# Side-chain swaps in a nanobody against a Pantoea DUF3658 protein

The target was a DUF3658 domain-containing protein from Pantoea, possibly one domain of it: MMNFKTSIDIDEATCQEMILKECTHEWTSVTYIVADVMTETLEKYGKMEGDLAIEERLKYLASIGLIEIDDPSQRYGRYNVRLSKAYRTK

The starting binder was a 120-residue nanobody: EVQLAESGGGLVEPGGSLRLSCAASGRTFDIFMTGWGRQAPGKQRELVATITNGGRIYYVDSVKGRFTISRDNAKNTVYLQMNSLKPEDTAVYYCNAFYFLSDGGADVSWGQGTQVTVSS

This is the structural model for those sequences.
Amino acid sequence: MMNFKTSIDIDEATCQEMILKECTHEWTSVTYIVADVMTETLEKYGKMEGDLAIEERLKYLASIGLIEIDDPSQRYGRYNVRLSKAYRTK
Amino acid sequence: EVQLAESGGGLVEPGGSLRLSCAASGRTFDIFMTGWGRQAPGKQRELVATITNGGRIYYVDSVKGRFTISRDNAKNTVYLQMNSLKPEDTAVYYCNAFYFLSDGGADVSWGQGTQVTVSS
């Protein structure tokens, strides 16, 4: 698997906070989330965070129940995400 | 498998303007960000401007207020309007596109580049 990767300058917690900030409770294409986080890191740190690293953090957030993925069988930027209601209520 | 074709480069006097165009073909449905980079002699390639599929735009500080990126999704084309050009803008300008791969992850394609020379 060949993936574009730039130098990683931000820690995992900061990346996760950026992802959560971009997500809403409405279903949104993962491509919008990844693109916005890449752009934000470029703005704040002068370097673009790698798309694979962002997707990995997004999948981690889904695994711990903070976000939802509408079709977890999709692996290729073709799924939607939203903030979990469970994240906010329990 | 995204192919990119740039046009619009050339020689221009300081203070002049150029408009670069970049047409994308191939797996364009999977593109989530497009933009422009440049490489001046003896320097590393730098990102100049990007635009996401949602419309979020980035500019490097040295071109803010002078360059405008725009995109026509129906034509799969991205533009860079360069105004108030300076000699330090002299570089080969490359179009890029970030796109998702079918088996996971993402990749970037770059065009072949178009020379922009700002000289009196």

The site combined a helical face, carrying the target's hydrophobic A35, M38 and L42 and acidic E22, D36, E40 and E43, with loops bearing F4, M48 and R75 to R78. Residues are numbered sequentially along each chain, without an antibody numbering scheme. None of these binders was made or assayed, so every structure and binding effect is a prediction.

## D30->G, R56->Y and G104->F

Computed binding fell sharply with D30->G, R56->Y and G104->F, and no reliable pose emerged. The binder's D30 had formed a salt bridge with target R78, and its R56 with target E22 and E43. Removing both charges plausibly mattered, although the added bulk at 104 could also have contributed.

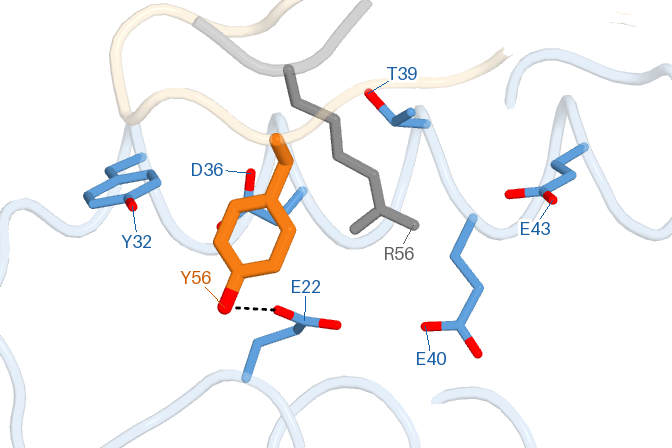
R56->Y near target E22, D36 and E43, with the old side chain gray, the new one orange and target residues blue. Here and below, any dashes link polar atoms that lie close in one sampled model; the text follows the consensus of the predictions, so the two can differ.

## F32->L and R56->G

The candidate carrying F32->L and R56->G underperformed badly in silico, and its placement was uncertain. Binder F32 had rested on target A35 and M38, while R56 lay along D36, T39 and E40. Leucine preserved hydrophobic character, whereas glycine offered neither charge nor packing, making it the likelier cause.

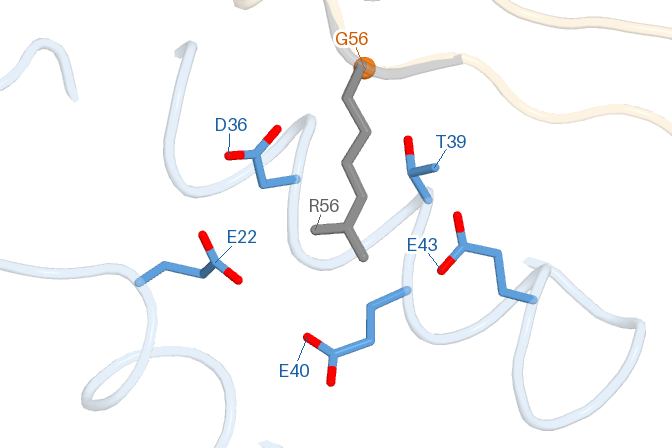
R56->G, laid onto the earlier pose, near target E22, T39 and E43.

## Y58->H, F98->V and D103->F

With Y58->H, F98->V and D103->F, the modelled interface deteriorated severely. Binder Y58 had covered target L42, and F98 had touched F4, M38 and M48; D103 had no stable partner. Smaller side chains may have left these hydrophobic surfaces poorly covered, but no dependable pose was available to check.

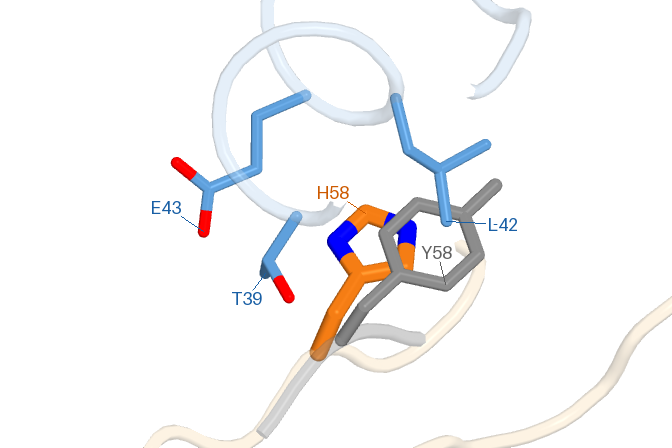
Y58->H beside target T39, L42 and E43.

## F32->I, G54->N and D103->T

F32->I, G54->N and D103->T left computed binding essentially unchanged. Binder I32 kept target A35 and exchanged M38 for T31, while T103 remained unengaged. The binder's N54 and T52 gained hydrogen bonds to target D36 as R56 lost its bond to that residue's backbone, so gains and losses may have cancelled.

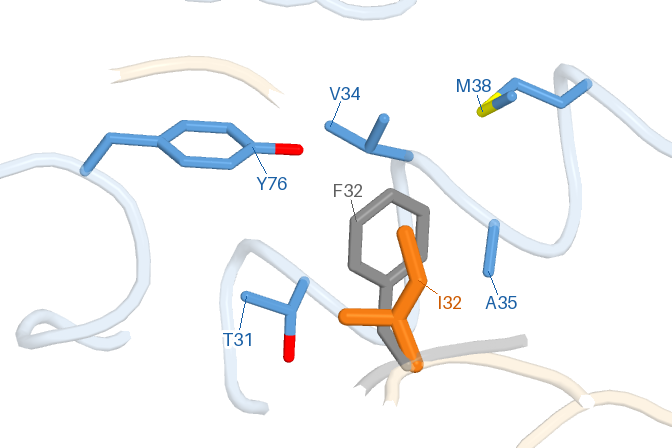
F32->I among target T31, A35 and M38.

## N53->G, Y58->W and L101->V

The combination N53->G, Y58->W and L101->V performed on a par with the working design in silico. Binder position 53 gave up a hydrogen bond to target T31 and packing on Y32, and 101 lost a faint touch on Y76. Tryptophan covered target L42 and E43, and binder R27 no longer lay near the like-charged target R78, perhaps compensating.

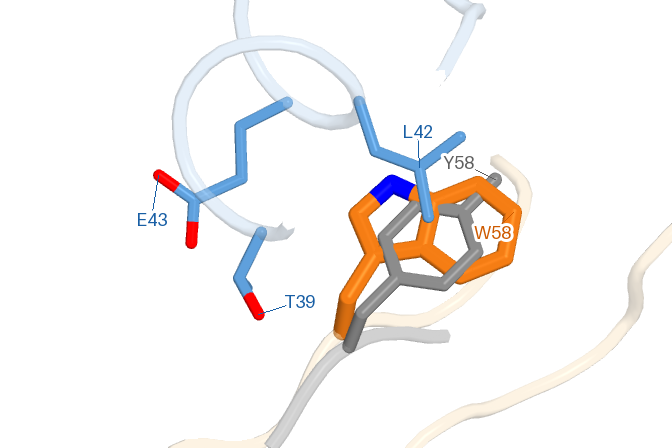
Y58->W beside target L42 and E43.

## R56->N, Y58->R and G105->D

A steep drop in computed binding followed R56->N, Y58->R and G105->D, with no trustworthy pose. Asparagine lacked the charge that had paired with target E22 and E43, and a neighboring arginine evidently did not rescue the candidate. The swaps also removed the ring over target L42 and introduced an acid where glycine had brushed target D51.

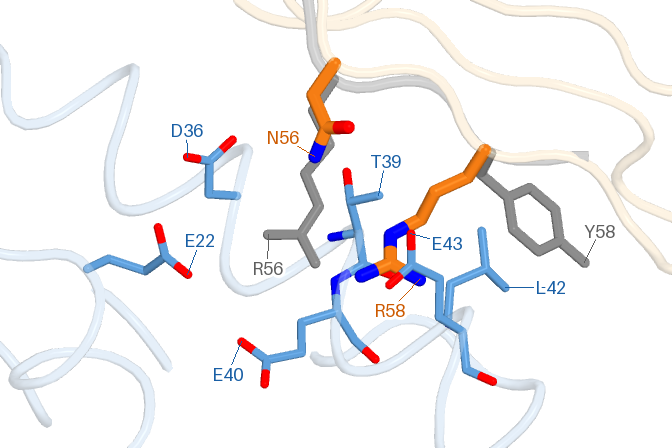
R56->N and Y58->R, laid onto the earlier pose, near target E22, L42 and E43.

## S102->A

The modelled interface held steady with S102->A. Binder S102 had lacked a lasting contact, whereas alanine formed a backbone hydrogen bond to target R75. The serine hydroxyl thus appeared dispensable, and the new bond brought no evident benefit.

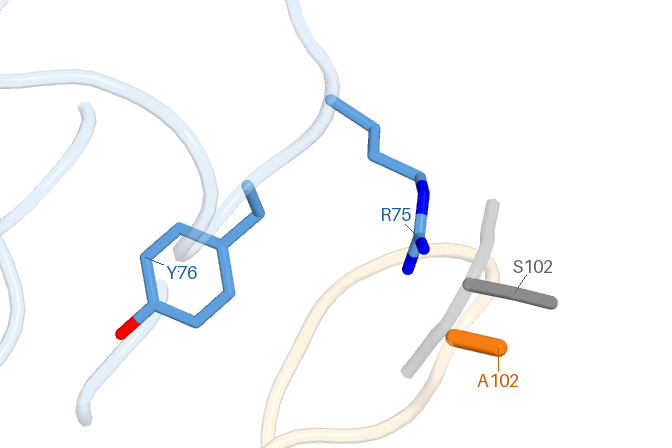
S102->A near target R75 and Y76.

## N53->D, L101->F and G105->L

Computed binding went down with N53->D, L101->F and G105->L, and the pose became unreliable. Aspartate put a negative charge where binder N53 had met target T31 and Y32, on an already acidic helix. The other swaps enlarged residues that had only grazed target Y76, so repulsion or crowding could have been responsible.

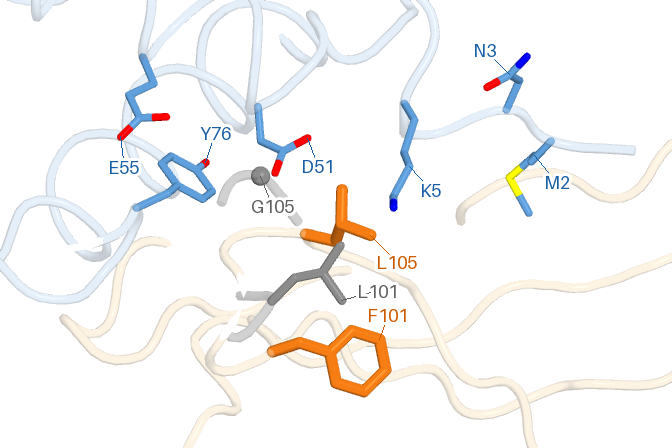
G105->L and L101->F near target D51, E55 and Y76.

## R56->N and S102->H

The candidate with R56->N and S102->H underperformed in silico. It adopted a different pose, in which binder N56 merely skimmed target L42 and E43 and H102 found no steady partner. The missing salt bridges suggested that arginine had helped fix the binder's position.

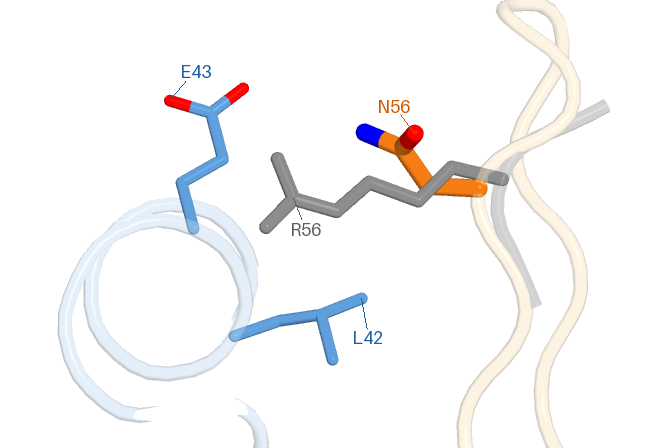
R56->N near target L42 and E43, with the old binder laid onto the new pose.

## F100->L, L101->G and G105->R

Little changed in computed binding after F100->L, L101->G and G105->R. Binder L100 retained target T31 and Y76 and traded V34 for G77, while F32 picked up T31. Neither G101 nor R105 engaged the target steadily. An aromatic ring at 100 therefore seemed unnecessary.

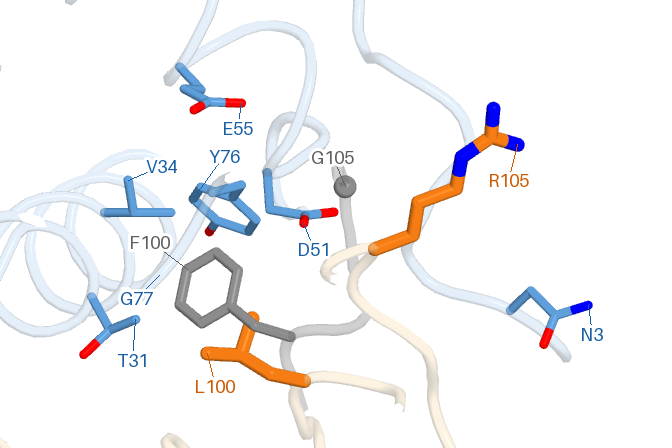
F100->L and G105->R near target T31, D51 and Y76.

## T52->N, R56->M and S102->V

T52->N, R56->M and S102->V made the modelled interface deteriorate greatly, leaving no credible pose. Methionine offered a long, flexible chain but no charge for target E22 and E43, hinting that length alone was insufficient. Replacing binder T52, which had sat against target A35, may have added to the loss.

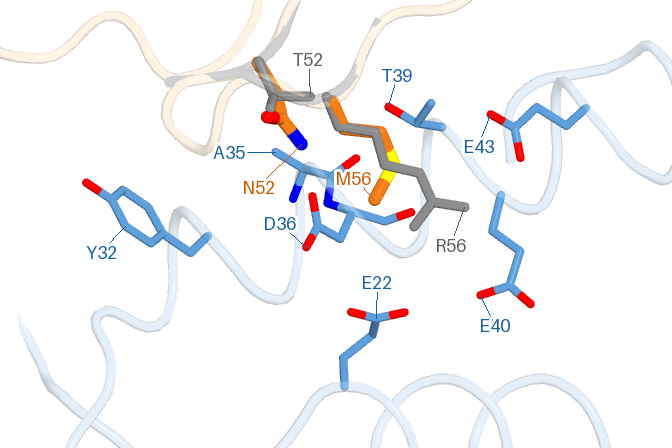
R56->M and T52->N, laid onto the earlier pose, near target E22, A35 and E43.

## D30->R and S102->G

Computed binding plunged under D30->R and S102->G, and the binder could not be placed with confidence. Reversing the charge at binder position 30 would have turned the salt bridge with target R78 into repulsion. This seemed the likelier cause, since S102 had made no consistent contact.

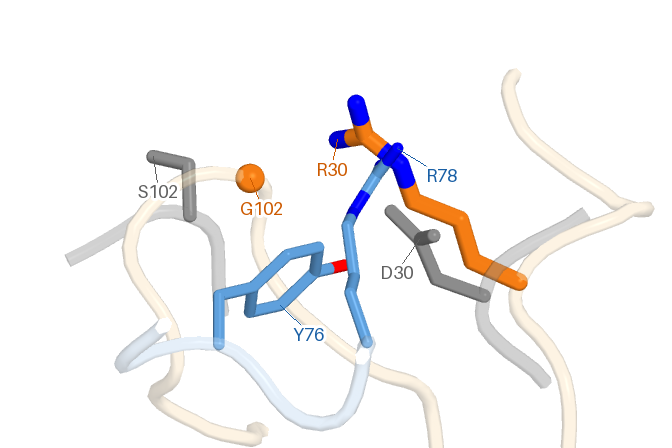
D30->R and S102->G, laid onto the earlier pose, near target Y76 and R78.

## N53->K

Alone, N53->K underperformed by a wide margin in silico and yielded no reliable pose. Binder N53 had hydrogen-bonded to target T31 and leaned on Y32. Glycine had been tolerated here alongside other swaps, so lysine's length or charge probably mattered more than the lost bond.

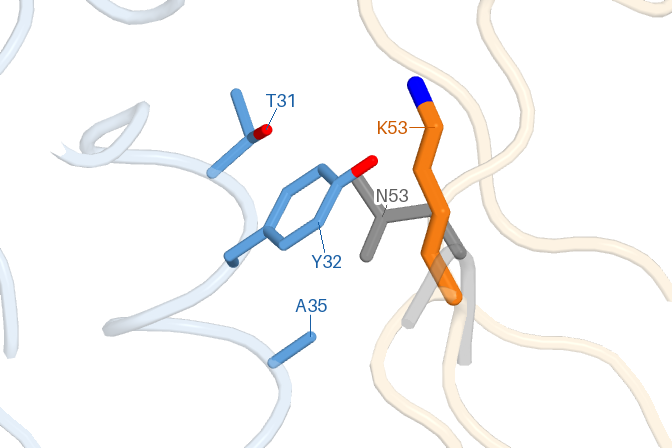
N53->K near target T31, Y32 and A35.

## F32->L and V108->S

The modelled interface improved with F32->L and V108->S, and this candidate became the working design. Binder L32 touched target T31, V34, A35 and Y76 only lightly, while S108 still met F4. Binder M33 gained target A35, and F98 exchanged M48 for D51, but hydrogen bonds from R56 to D36 and A106 to D51 disappeared. These mixed changes did not clearly explain the gain or single out either swap.

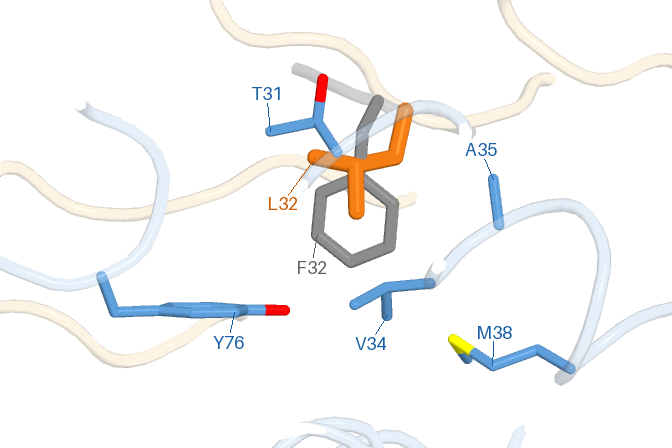
F32->L among target T31, A35 and M38.

## R56->I

R56->I drove computed binding far below that of the new working design, with no dependable pose. Isoleucine could not reproduce the salt bridges to target E22 and E43. As a lone swap, it gave the clearest evidence that this acidic patch depended on the binder's arginine.

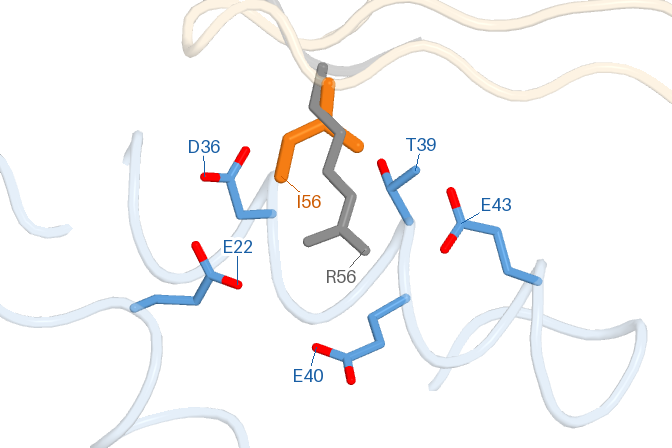
R56->I, laid onto the earlier pose, near target E22, E40 and E43.

## G105->S

G105->S roughly matched the working design in silico. Binder position 105 lost its glancing contact with target Y76, and a backbone hydrogen bond from binder S102 to target R75 vanished. Neither appeared to contribute much.

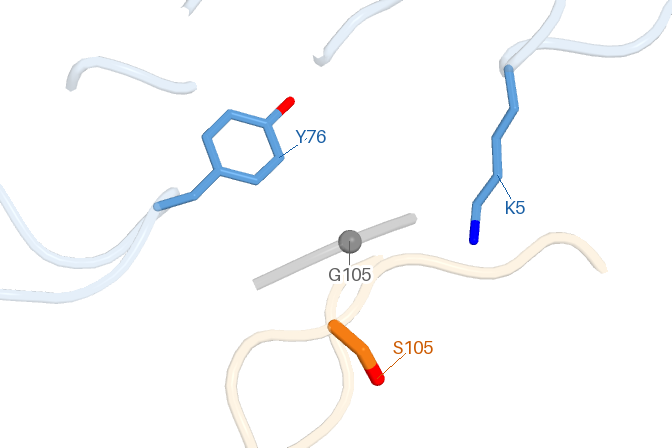
G105->S near target K5 and Y76.

## M33->I

Computed binding went up with M33->I, which was carried forward. In the working design, binder M33 had touched target M2, A35 and M48; isoleucine kept the latter two and reached M38 instead of M2. The branched, less flexible side chain may have fitted this hydrophobic patch more snugly, even though the S102 bond to target R75 was lost.

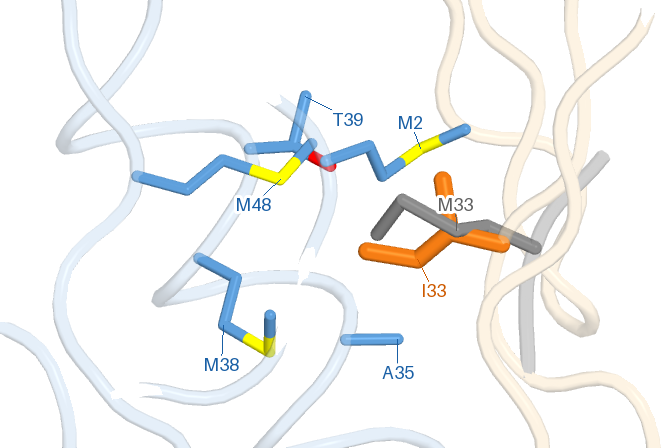
M33->I among target A35, M38 and M48.

## F98->Y, F100->I and A106->S

Together, F98->Y, F100->I and A106->S outperformed the working design in silico and were retained. Binder Y98 kept target F4 and M38 and regained M48 in place of D51. S106 hydrogen-bonded to target D51, which alanine had only grazed, and packed against L52. I100 kept just target Y76, while binder F29 gained G77. Better hydrophobic coverage and the new bond were plausible contributors, but no swap was isolated.

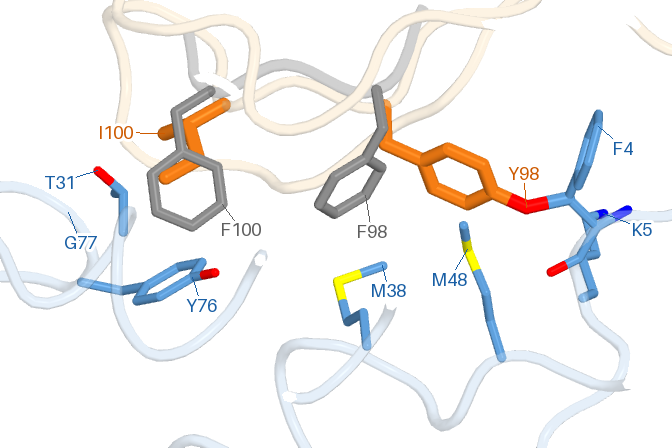
F98->Y and F100->I near target F4, M38, M48 and Y76.

## The resulting design

The best design overall combined F32->L, M33->I, F98->Y, F100->I, A106->S and V108->S: EVQLAESGGGLVEPGGSLRLSCAASGRTFDILITGWGRQAPGKQRELVATITNGGRIYYVDSVKGRFTISRDNAKNTVYLQMNSLKPEDTAVYYCNAYYILSDGGSDSSWGQGTQVTVSS

It far outperformed the start in silico, and its interface was predicted with confidence.

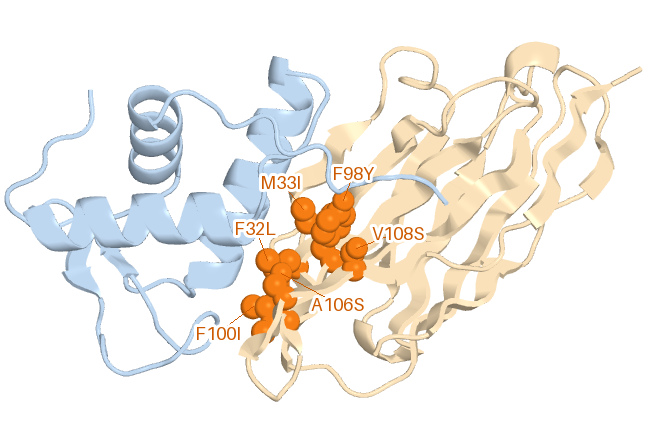
The final complex, with the target pale blue, the binder pale orange and side chains differing from the start as orange spheres.

## What the target wanted from a binder

The predictions most clearly favored arginine at binder position 56, spanning target E22 and E43; every candidate lacking it fared worse. They also favored hydrophobic coverage of target A35, M38, M48 and F4, with isoleucine at 33 and an aromatic residue at 98. An aromatic at 58 suited target L42, while aliphatic residues sufficed at 32 and 100. Serine at 106 offered a partner for target D51, though its individual worth remained unknown.

The predictions argued against lysine at binder position 53 and, less certainly, aspartate there. Replacing binder D30 also looked risky, although it was never swapped alone and ultimately bonded to target T31 rather than R78. Swaps at binder positions 101 to 105 brought no computed gain.